The starting design is a 113-residue nanobody (VHH) modeled against a bacterial ABM domain-containing protein, whose sequence here may be just one domain. All binding outcomes are predictions drawn from computed structures of the complex, and nothing has been measured. Residues are numbered sequentially along each chain, without an antibody numbering scheme.

Target sequence: MFVHMSIHSPRDAFRDHLRDSMHRFGGALENVDGFIDGGVFEDEKTGQLIGMCRWRSRQDMEENIHVAAEAVQHDDFDRWEYNPPTSFLLEEK

Starting design: DVQLVESGGGLVQPGGSLRLSCAASESISDDDMLAWYRQGPGEQRELVAVIVGPSTTHYADSVKGRFTISRDNAKNMVYLLMSNLRPEDTAVYYCNRLPRGPWGQGTQVTVSS

A model of the two together, with the target as the first chain:
């Protein structure tokens, strides 16, 4: 199992825009072969939004993640976020 | 923060070619998902090409067969080779890291006779 995770810092005025974008990112992958599931989470302490996408393998992610990138290609992230997201590529051990 | 600086744009005639370069301020690796976007006059920024891992590439339909994205991790560079350019390819081109890093200033490509 392979996980793509991202941590986002929304500006208060644009929290809903960013949350919607993260749902569209994961939603675009629902029927992609090798995609297991995804979710959008809020850290209750910091208010950061965390996206997680689980994949059968790294190769499945590499071949298909562009479908999600296309779904959010028009979003104005510079306006919506304080910082670029921190991302992680995680292999189950 | 990784900074990405685009260069190589210019004025070119229809049918011409250009190679855009993107220099990263920090080491890039096959774990980085890298992309080119463009924004034409009065248009939204759109995804043009993506490279994921060492060699997995994807292209917007409008550029498929004409543009090639590549990476050179040893030089911290991403490239976009554009051939058979058309007036509708006129845009500011941006390099970025997915899901998203900061936007650079971009490099202007103008295709005009």
């Amino acid at each position: 199992m392979f996980v793509h995770m991202s941590i986002h810092s929304p500006r208060d005025a644009f929290r809903d825009h960013l949350r919607d974008s993260m749902h569209r990112f994961g939603g675009a992958l629902e029927n992609v072969d090798g995609f297991i599931d995804g979710g959008v989470f809020e850290d209750e302490k910091t208010g950061q939004l965390i996206g997680m996408c689980r994949w059968r393998s790294r190769q499945d992610m590499e071949e298909n993640i562009h479908v999600a990138a296309e779904a959010v290609q028009h979003d104005d992230f510079d306006r919506w976020e304080y910082n670029p997201p921190t991302s992680f590529l995680l292999e189950e051990k | 923060d990784v900074q990405l600086v685009e260069s190589g744009g210019g004025l070119v005639q229809p049918g011409g070619s250009l190679r855009l370069s993107c220099a990263a301020s920090e080491s890039i690796s096959d774990d980085d998902m890298l992309a080119w976007y463009r924004q034409g006059p009065g248009e939204q920024r759109e995804l043009v090409a993506v490279i994921v891992g060492p060699s997995t590439t994807h292209y917007a339909d409008s550029v498929k067969g004409r543009f090639t994205i590549s990476r050179d991790n040893a030089k911290n560079m991403v490239y976009l080779l554009m051939s058979n350019l058309r007036p509708e390819d006129t845009a500011v081109y941006y390099c970025n890291r997915l899901p998203r890093g900061p936007w650079g200033q971009g490099t202007q490509v103008t295709v005009s006779s």

The binder uses all three CDRs and part of its framework. In CDR1, D31 forms a salt bridge with target R58 and touches target L89, while M33 rests on target H4 and I65. CDR2 lies along a helical stretch of the target, with binder V52 against E62 and I65, binder T56 against E62, and binder H58 against E63 and H66, hydrogen bonding to the latter.

Framework residues Q44, R45 and L47 cover target A69, E70, Q73 and H74. In CDR3, P99 and P102 meet target P85 and P84, and R100 lies on target F77 while pairing with target E81. Each mutant is built on, and compared with, the parent sequence, meaning the best design up to that point.

## Mutant 1: V52Y

What happens to predicted binding with V52Y is that it drops sharply. The parent's CDR2 valine sits against target E62 and I65, whereas the tyrosine mutant yields no reliable pose. A large ring may not fit so close to the helix, but its contacts cannot be read from so uncertain a model.

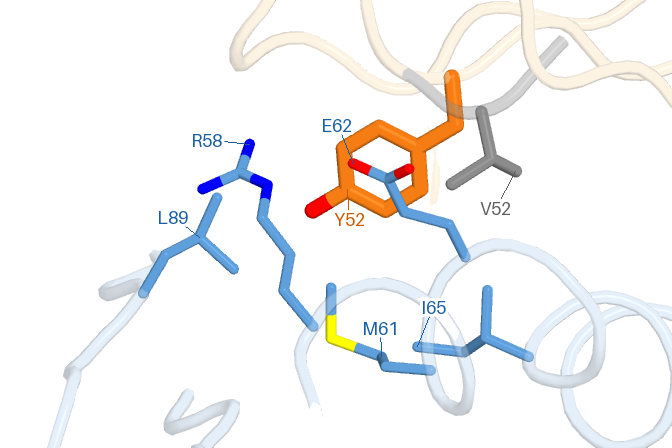
V52Y near target R58, M61, E62, I65 and L89, with the old side chain in gray, the new one in orange and target residues in blue. The close-ups each come from a single predicted structure, whose polar contacts are dashed; the text goes by what most predictions agree on, which may be fewer bonds.

## Mutant 2: V52R

Computed scoring of V52R against the target places it far below the parent sequence. Arginine might seem a natural partner for target E62 and E63, but again the complex cannot be modeled with confidence. Length probably matters more here than complementary charge.

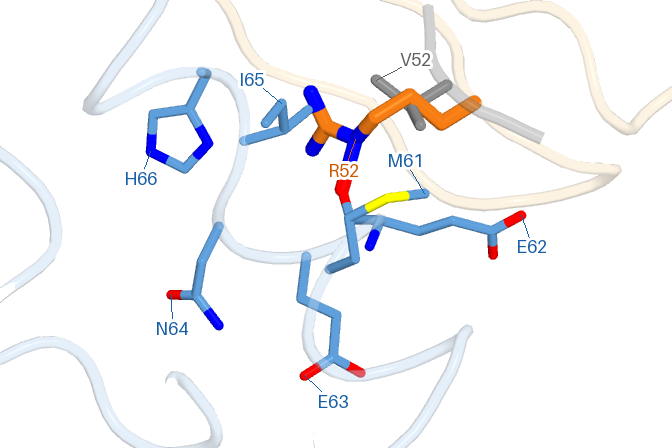
V52R with the target stretch from M61 to H66.

## Mutant 3: D31I/H58A

D31I/H58A is predicted to render the binder much less potent at binding the target. In CDR1, isoleucine gives up the salt bridge to target R58 and the contact with L89, finding no stable replacement. In CDR2, alanine still touches target H66 but loses the hydrogen bond and the contact with E63. Two polar anchors go at once, so the cost cannot be divided between them.

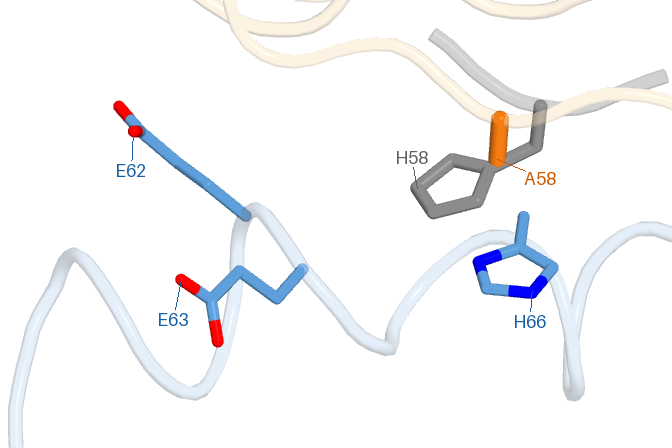
H58A beside target E62, E63 and H66.

## Mutant 4: G53T/H58R

Provided G53T/H58R is present, the binder's hold on the target is expected to loosen. Threonine turns a marginal contact with target E62 into a real one. The new arginine stays against target E63 and H66 and hydrogen bonds to the E63 backbone, but lacks histidine's bond to H66. That missing bond or crowding at binder position 53 could each be responsible.

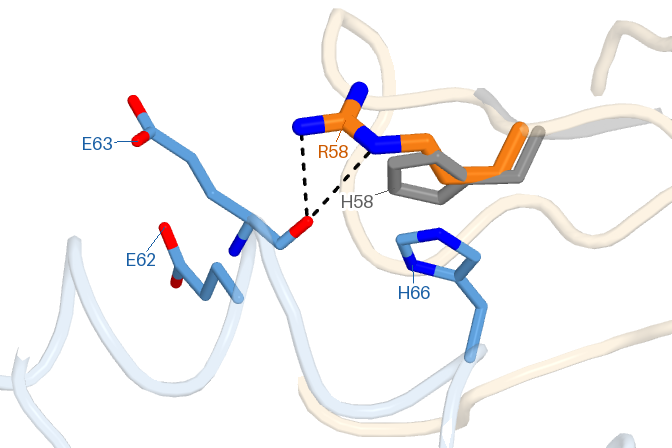
H58R beside target E62, E63 and H66.

## Mutant 5: R100F

In simulations of the complex, the R100F mutant is predicted to bind more favorably than the parent sequence. This CDR3 position gives up its salt bridge to target E81, keeps its contact with F77 and adds V72. Binder W103 also gains a backbone hydrogen bond to target D78. The patch appears to reward a nonpolar side chain more than an ion pair, which is often worth little when exposed to water. R100F is carried forward.

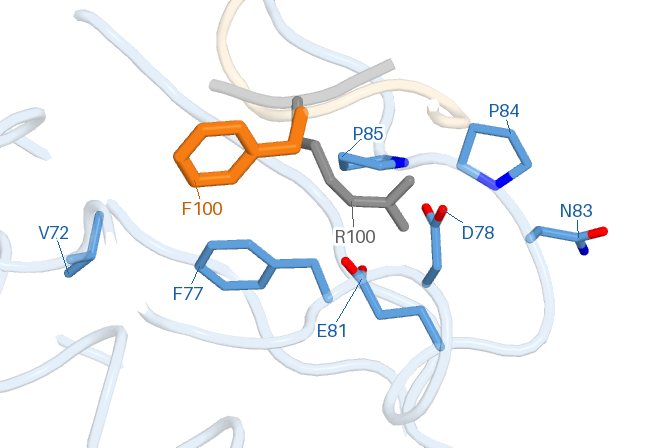
R100F among target V72, F77, D78, E81, P84 and P85.

## Mutant 6: G53Y

With G53Y, predicted binding falls steeply. Tyrosine only grazes target E62, as glycine did, and neighboring binder V52 loses its contact with target I65. The ring adds no useful surface, and replacing glycine may disturb a CDR2 backbone shape that depends on its flexibility.

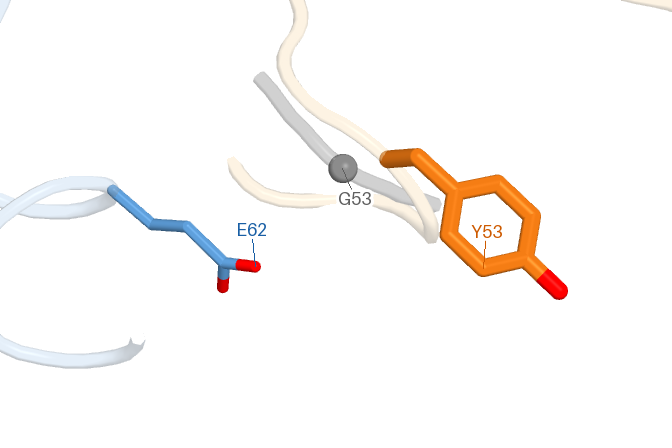
G53Y next to target E62.

## Mutant 7: V52T

Computed scoring places V52T above the parent sequence. Threonine is about the size of valine, with a hydroxyl in place of one methyl. It no longer touches target I65, but stays against E62 and hydrogen bonds to that residue's backbone. In CDR3, L98 gains contact with target A69, and P99 with target H4. The likely advantage is a new polar bond without extra bulk. V52T joins R100F in the parent sequence.

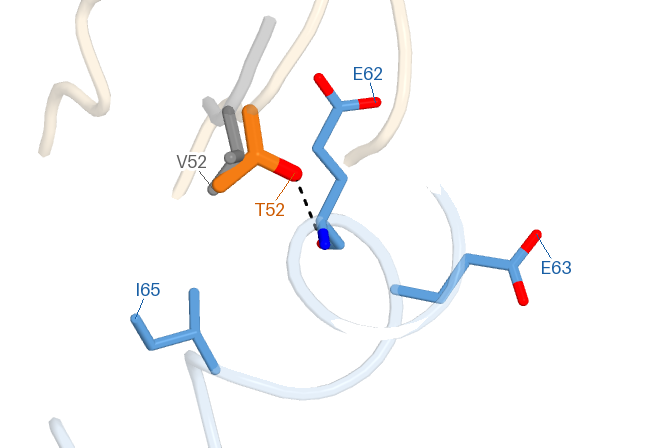
V52T beside target E62, E63 and I65.

## Mutant 8: G53K/P99I

G53K/P99I renders the binder less potent in the predictions. Lysine reaches target E62 and forms a salt bridge, but also brings its positive charge close to target R58. In CDR3, isoleucine keeps proline's contact with target H4 and exchanges S87 for F25. Charge repulsion and the loss of proline's rigidity are both plausible costs, and this pair does not separate them.

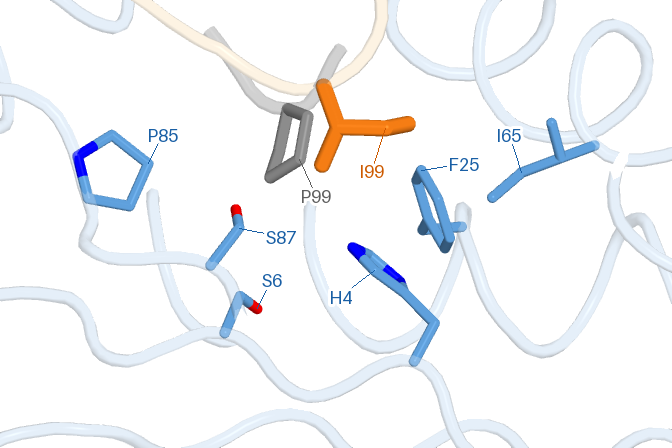
P99I among target H4, S6, F25, I65, P85 and S87.

## Mutant 9: G101M

With G101M present, the binder's modeled hold on the target stays about the same. The CDR3 glycine has no lasting contact, while methionine lies against target P84. Binder P99 meanwhile trades target H4 for P85. The position seems to have room for a side chain but little to gain from this one, and the parent keeps glycine.

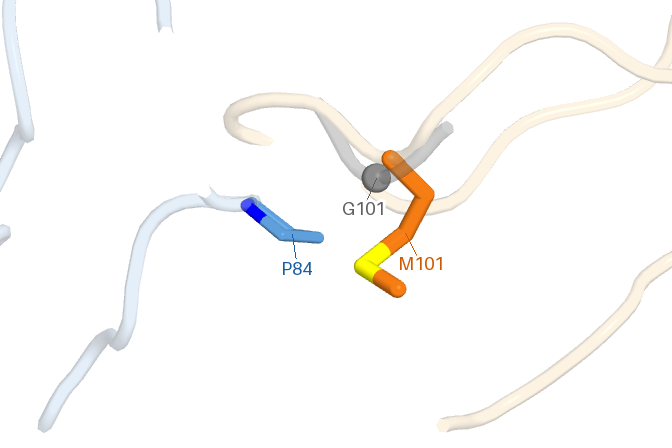
G101M next to target P84.

## Mutant 10: H58L

In simulations, the H58L mutant is predicted to bind far less favorably than the parent sequence. Binder H58 hydrogen bonds to both target H66 and the E63 backbone. Leucine can do neither, and retains only contact with E63.

The whole pose shifts. Binder L47 and L98 move onto target H66 and binder Y37 meets E70, while binder Q44 and R45 let go of H74 and L47 leaves A69. This single mutation suggests that histidine's polar bonds help position the entire nanobody.

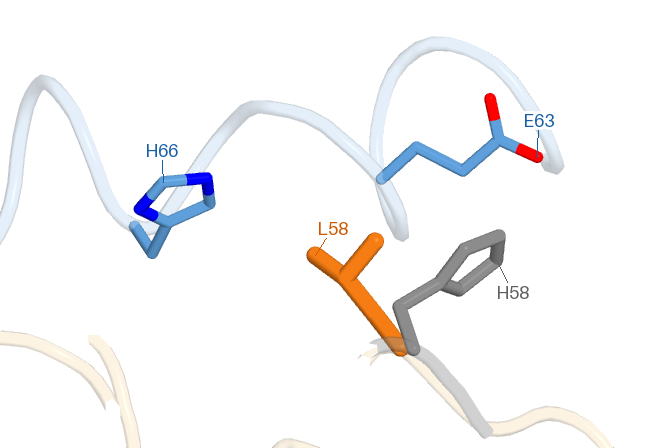
H58L near target E63 and H66, with the old binder superimposed on the new pose.

## Mutant 11: D30T

What happens to predicted binding with D30T is that it stays roughly put. Either residue at this CDR1 position only brushes target E62. Removing a negative charge near a glutamate might sound useful, but the two are probably too loosely associated for it to matter. The parent keeps D30.

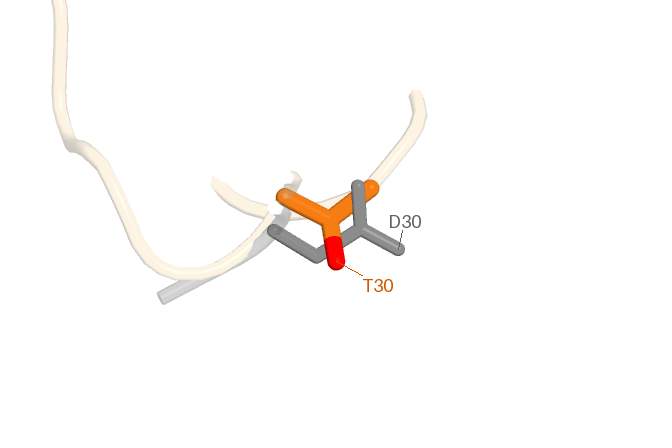
D30T, with no target residue close enough to be drawn.

## Mutant 12: V50A/T52Y

Computed scoring puts V50A/T52Y well below the parent sequence. Alanine loses valine's contact with target H66. Tyrosine spreads across target E62, I65 and H66 but lacks threonine's backbone hydrogen bond. Binder H58 gains a bond to target E70, yet framework L47 comes away from A69, E70 and Q73. The ring may prop the binder off the helix, although the share due to V50A is unknown.

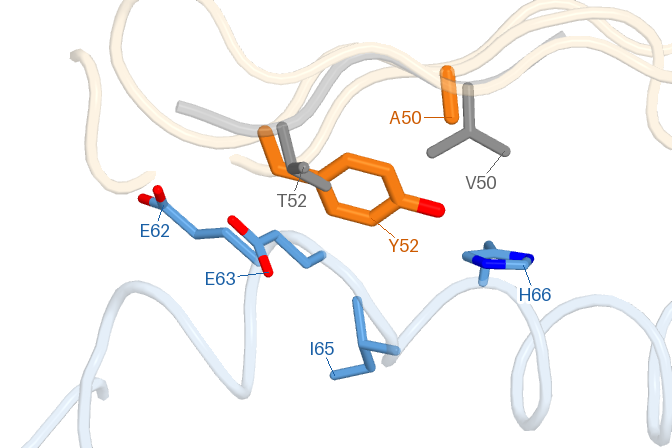
V50A/T52Y beside target E62, E63, I65 and H66.

## Mutant 13: R97Y/P102T

R97Y/P102T leaves the binder's predicted potency essentially unchanged. Binder position 97 goes from grazing target P85 to having no stable contact, and threonine touches target P84 more lightly than proline did. Elsewhere in CDR3, P99 picks up target I65 and F100 picks up target S6. These gains and losses may cancel, and neither mutation is kept.

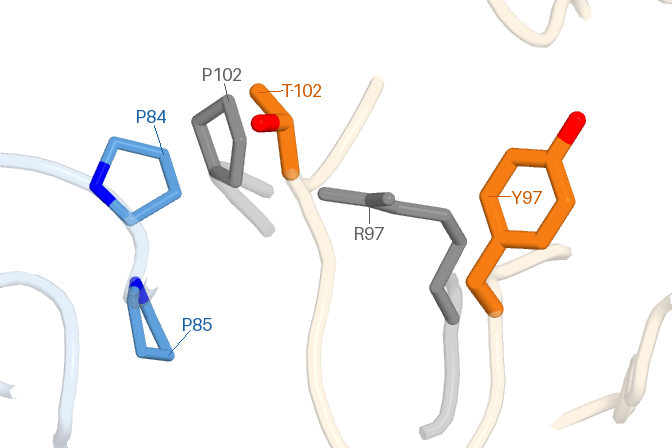
R97Y/P102T near target P84 and P85.

## Mutant 14: T52I

Provided T52I is present, the binder's hold is expected to loosen greatly. Isoleucine still lies against target E62 but has no hydroxyl to bond to its backbone. Binder H58 now makes such a bond and binder T56 touches E62, while binder P99 loses target H4. Even a side chain one carbon larger than the original valine fares badly, suggesting a tight size limit as well as a preference for the hydroxyl.

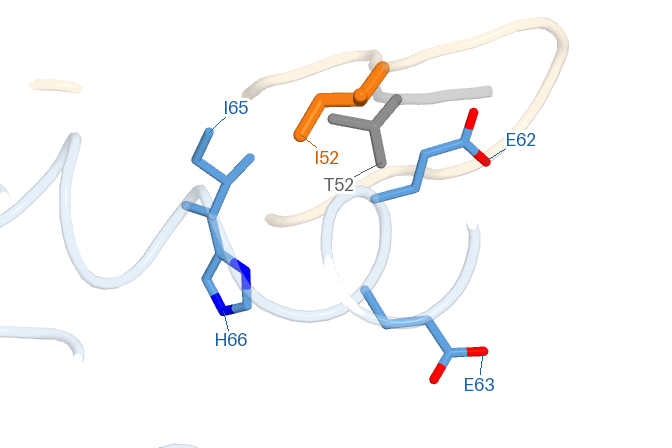
T52I beside target E62, E63, I65 and H66.

## Mutant 15: T52F

In the simulated complex, the T52F mutant is expected to bind much less favorably than the parent sequence. Phenylalanine reaches target M61 and I65 as well as E62, but the backbone hydrogen bond disappears. The wider nonpolar contact does not appear to compensate, consistent with the other large residues tried here.

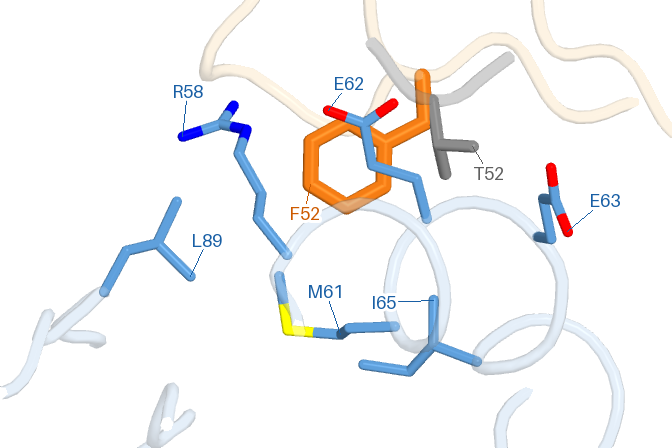
T52F among target R58, M61, E62, E63, I65 and L89.

## Mutant 16: F100L/G101N

With F100L/G101N, predicted binding goes up. Leucine keeps the contact with target F77 but not V72, and asparagine sits at the fringe of target D78, P84 and P85. Binder P99 again trades target H4 for P85. These contacts do not clearly explain the gain, and neither mutation can be credited alone. Both enter the parent sequence, alongside T52.

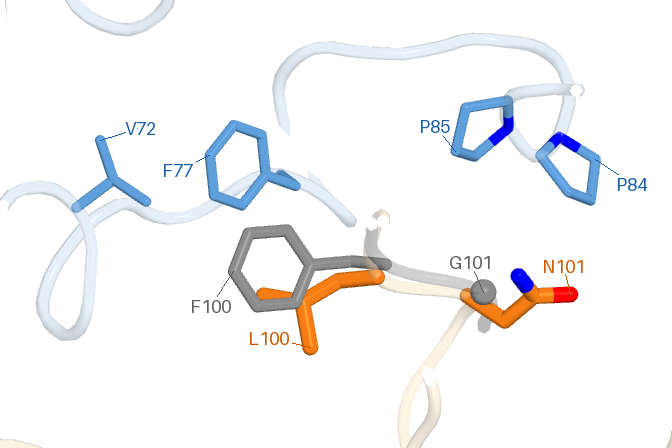
F100L/G101N near target V72, F77, P84 and P85.

## Mutant 17: D31Q/T52K

Computed scoring ranks D31Q/T52K far below the parent sequence, and no trustworthy pose emerges. Glutamine removes the charge that pairs with target R58, while lysine replaces the small residue bonded to the target E62 backbone. The result resembles that of V52R, but either mutation could contribute.

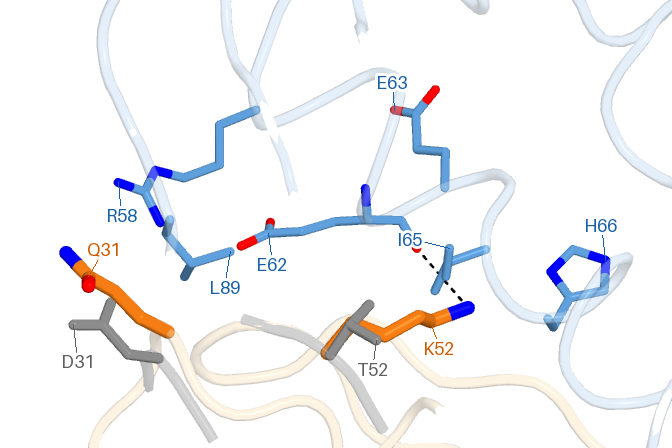
D31Q/T52K near target R58, E62, E63, I65, H66 and L89.

## Mutant 18: L100G

L100G is predicted to render the binder less potent. Where leucine rests on target F77, glycine only skims F77, E81 and P85, and binder L98 also loses target A69. A side chain here probably both covers F77 and steadies the neighboring part of CDR3.

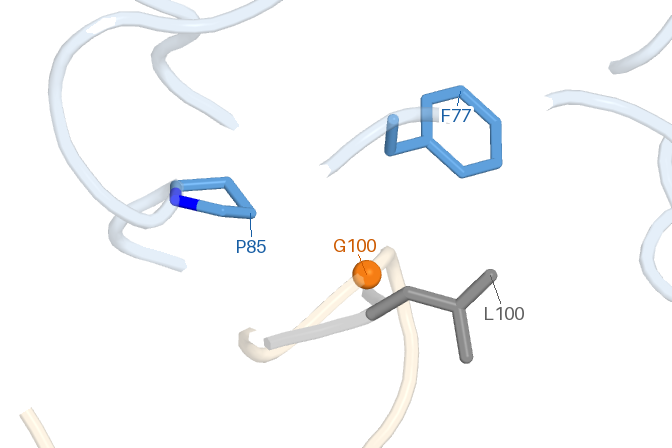
L100G near target F77 and P85.

## Mutant 19: M33D

With M33D present, the modeled hold on the target weakens severely. The CDR1 methionine lies against target H4 and I65, whereas the shorter aspartate hardly reaches M61 and I65. Binder H58 also loses its close fit against target E63. A carboxylate is likely a poor match for this largely nonpolar spot, where it would shed water without gaining a partner.

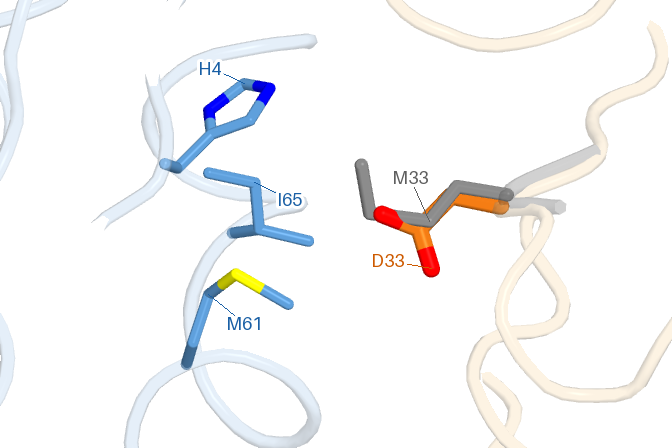
M33D near target H4, M61 and I65.

## The final design

The best design is mutant 16, which differs from the start by V52T/R100L/G101N. It is predicted to bind far better than the starting design, and its interface is modeled with confidence.

Final sequence: DVQLVESGGGLVQPGGSLRLSCAASESISDDDMLAWYRQGPGEQRELVAVITGPSTTHYADSVKGRFTISRDNAKNMVYLLMSNLRPEDTAVYYCNRLPLNPWGQGTQVTVSS

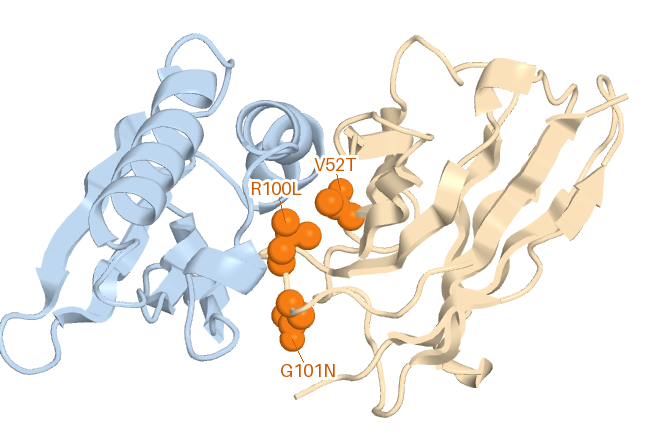
The whole final complex, with the target in pale blue, the binder in pale orange and side chains that differ from the start as orange spheres.

## What the target wants

Along the target helix bearing E62, E63 and H66, the predictions favor compact, hydrogen-bonding side chains in CDR2. Threonine at binder position 52 bonds to the E62 backbone, and histidine at 58 bonds to H66 and the E63 backbone. Glycine is the safest choice at 53, since every mutant replacing it ranks lower, though only tyrosine is tested alone.

On either side, the predictions favor nonpolar cover: binder M33 over target H4 and I65, and leucine or phenylalanine at binder position 100 over target F77, with the leucine version accompanied by N101. The salt bridge from binder D31 to target R58 seems worth keeping, although D31 is never mutated alone. Framework Q44, R45 and L47 are untested, but their contacts from target A69 to H74 erode in two of the lowest-ranked mutants. Binder positions 30, 97, 101 and 102 tolerate the substitutions tried.

The models disfavor anything larger than valine or threonine at binder position 52, leucine at 58, aspartate at 33 and glycine at 100. Aiming positive charges from CDR2 at the target's glutamates yields no predicted gain in any mutant tried, and extra contact surface does not make up for losing the hydrogen bonds to the helix.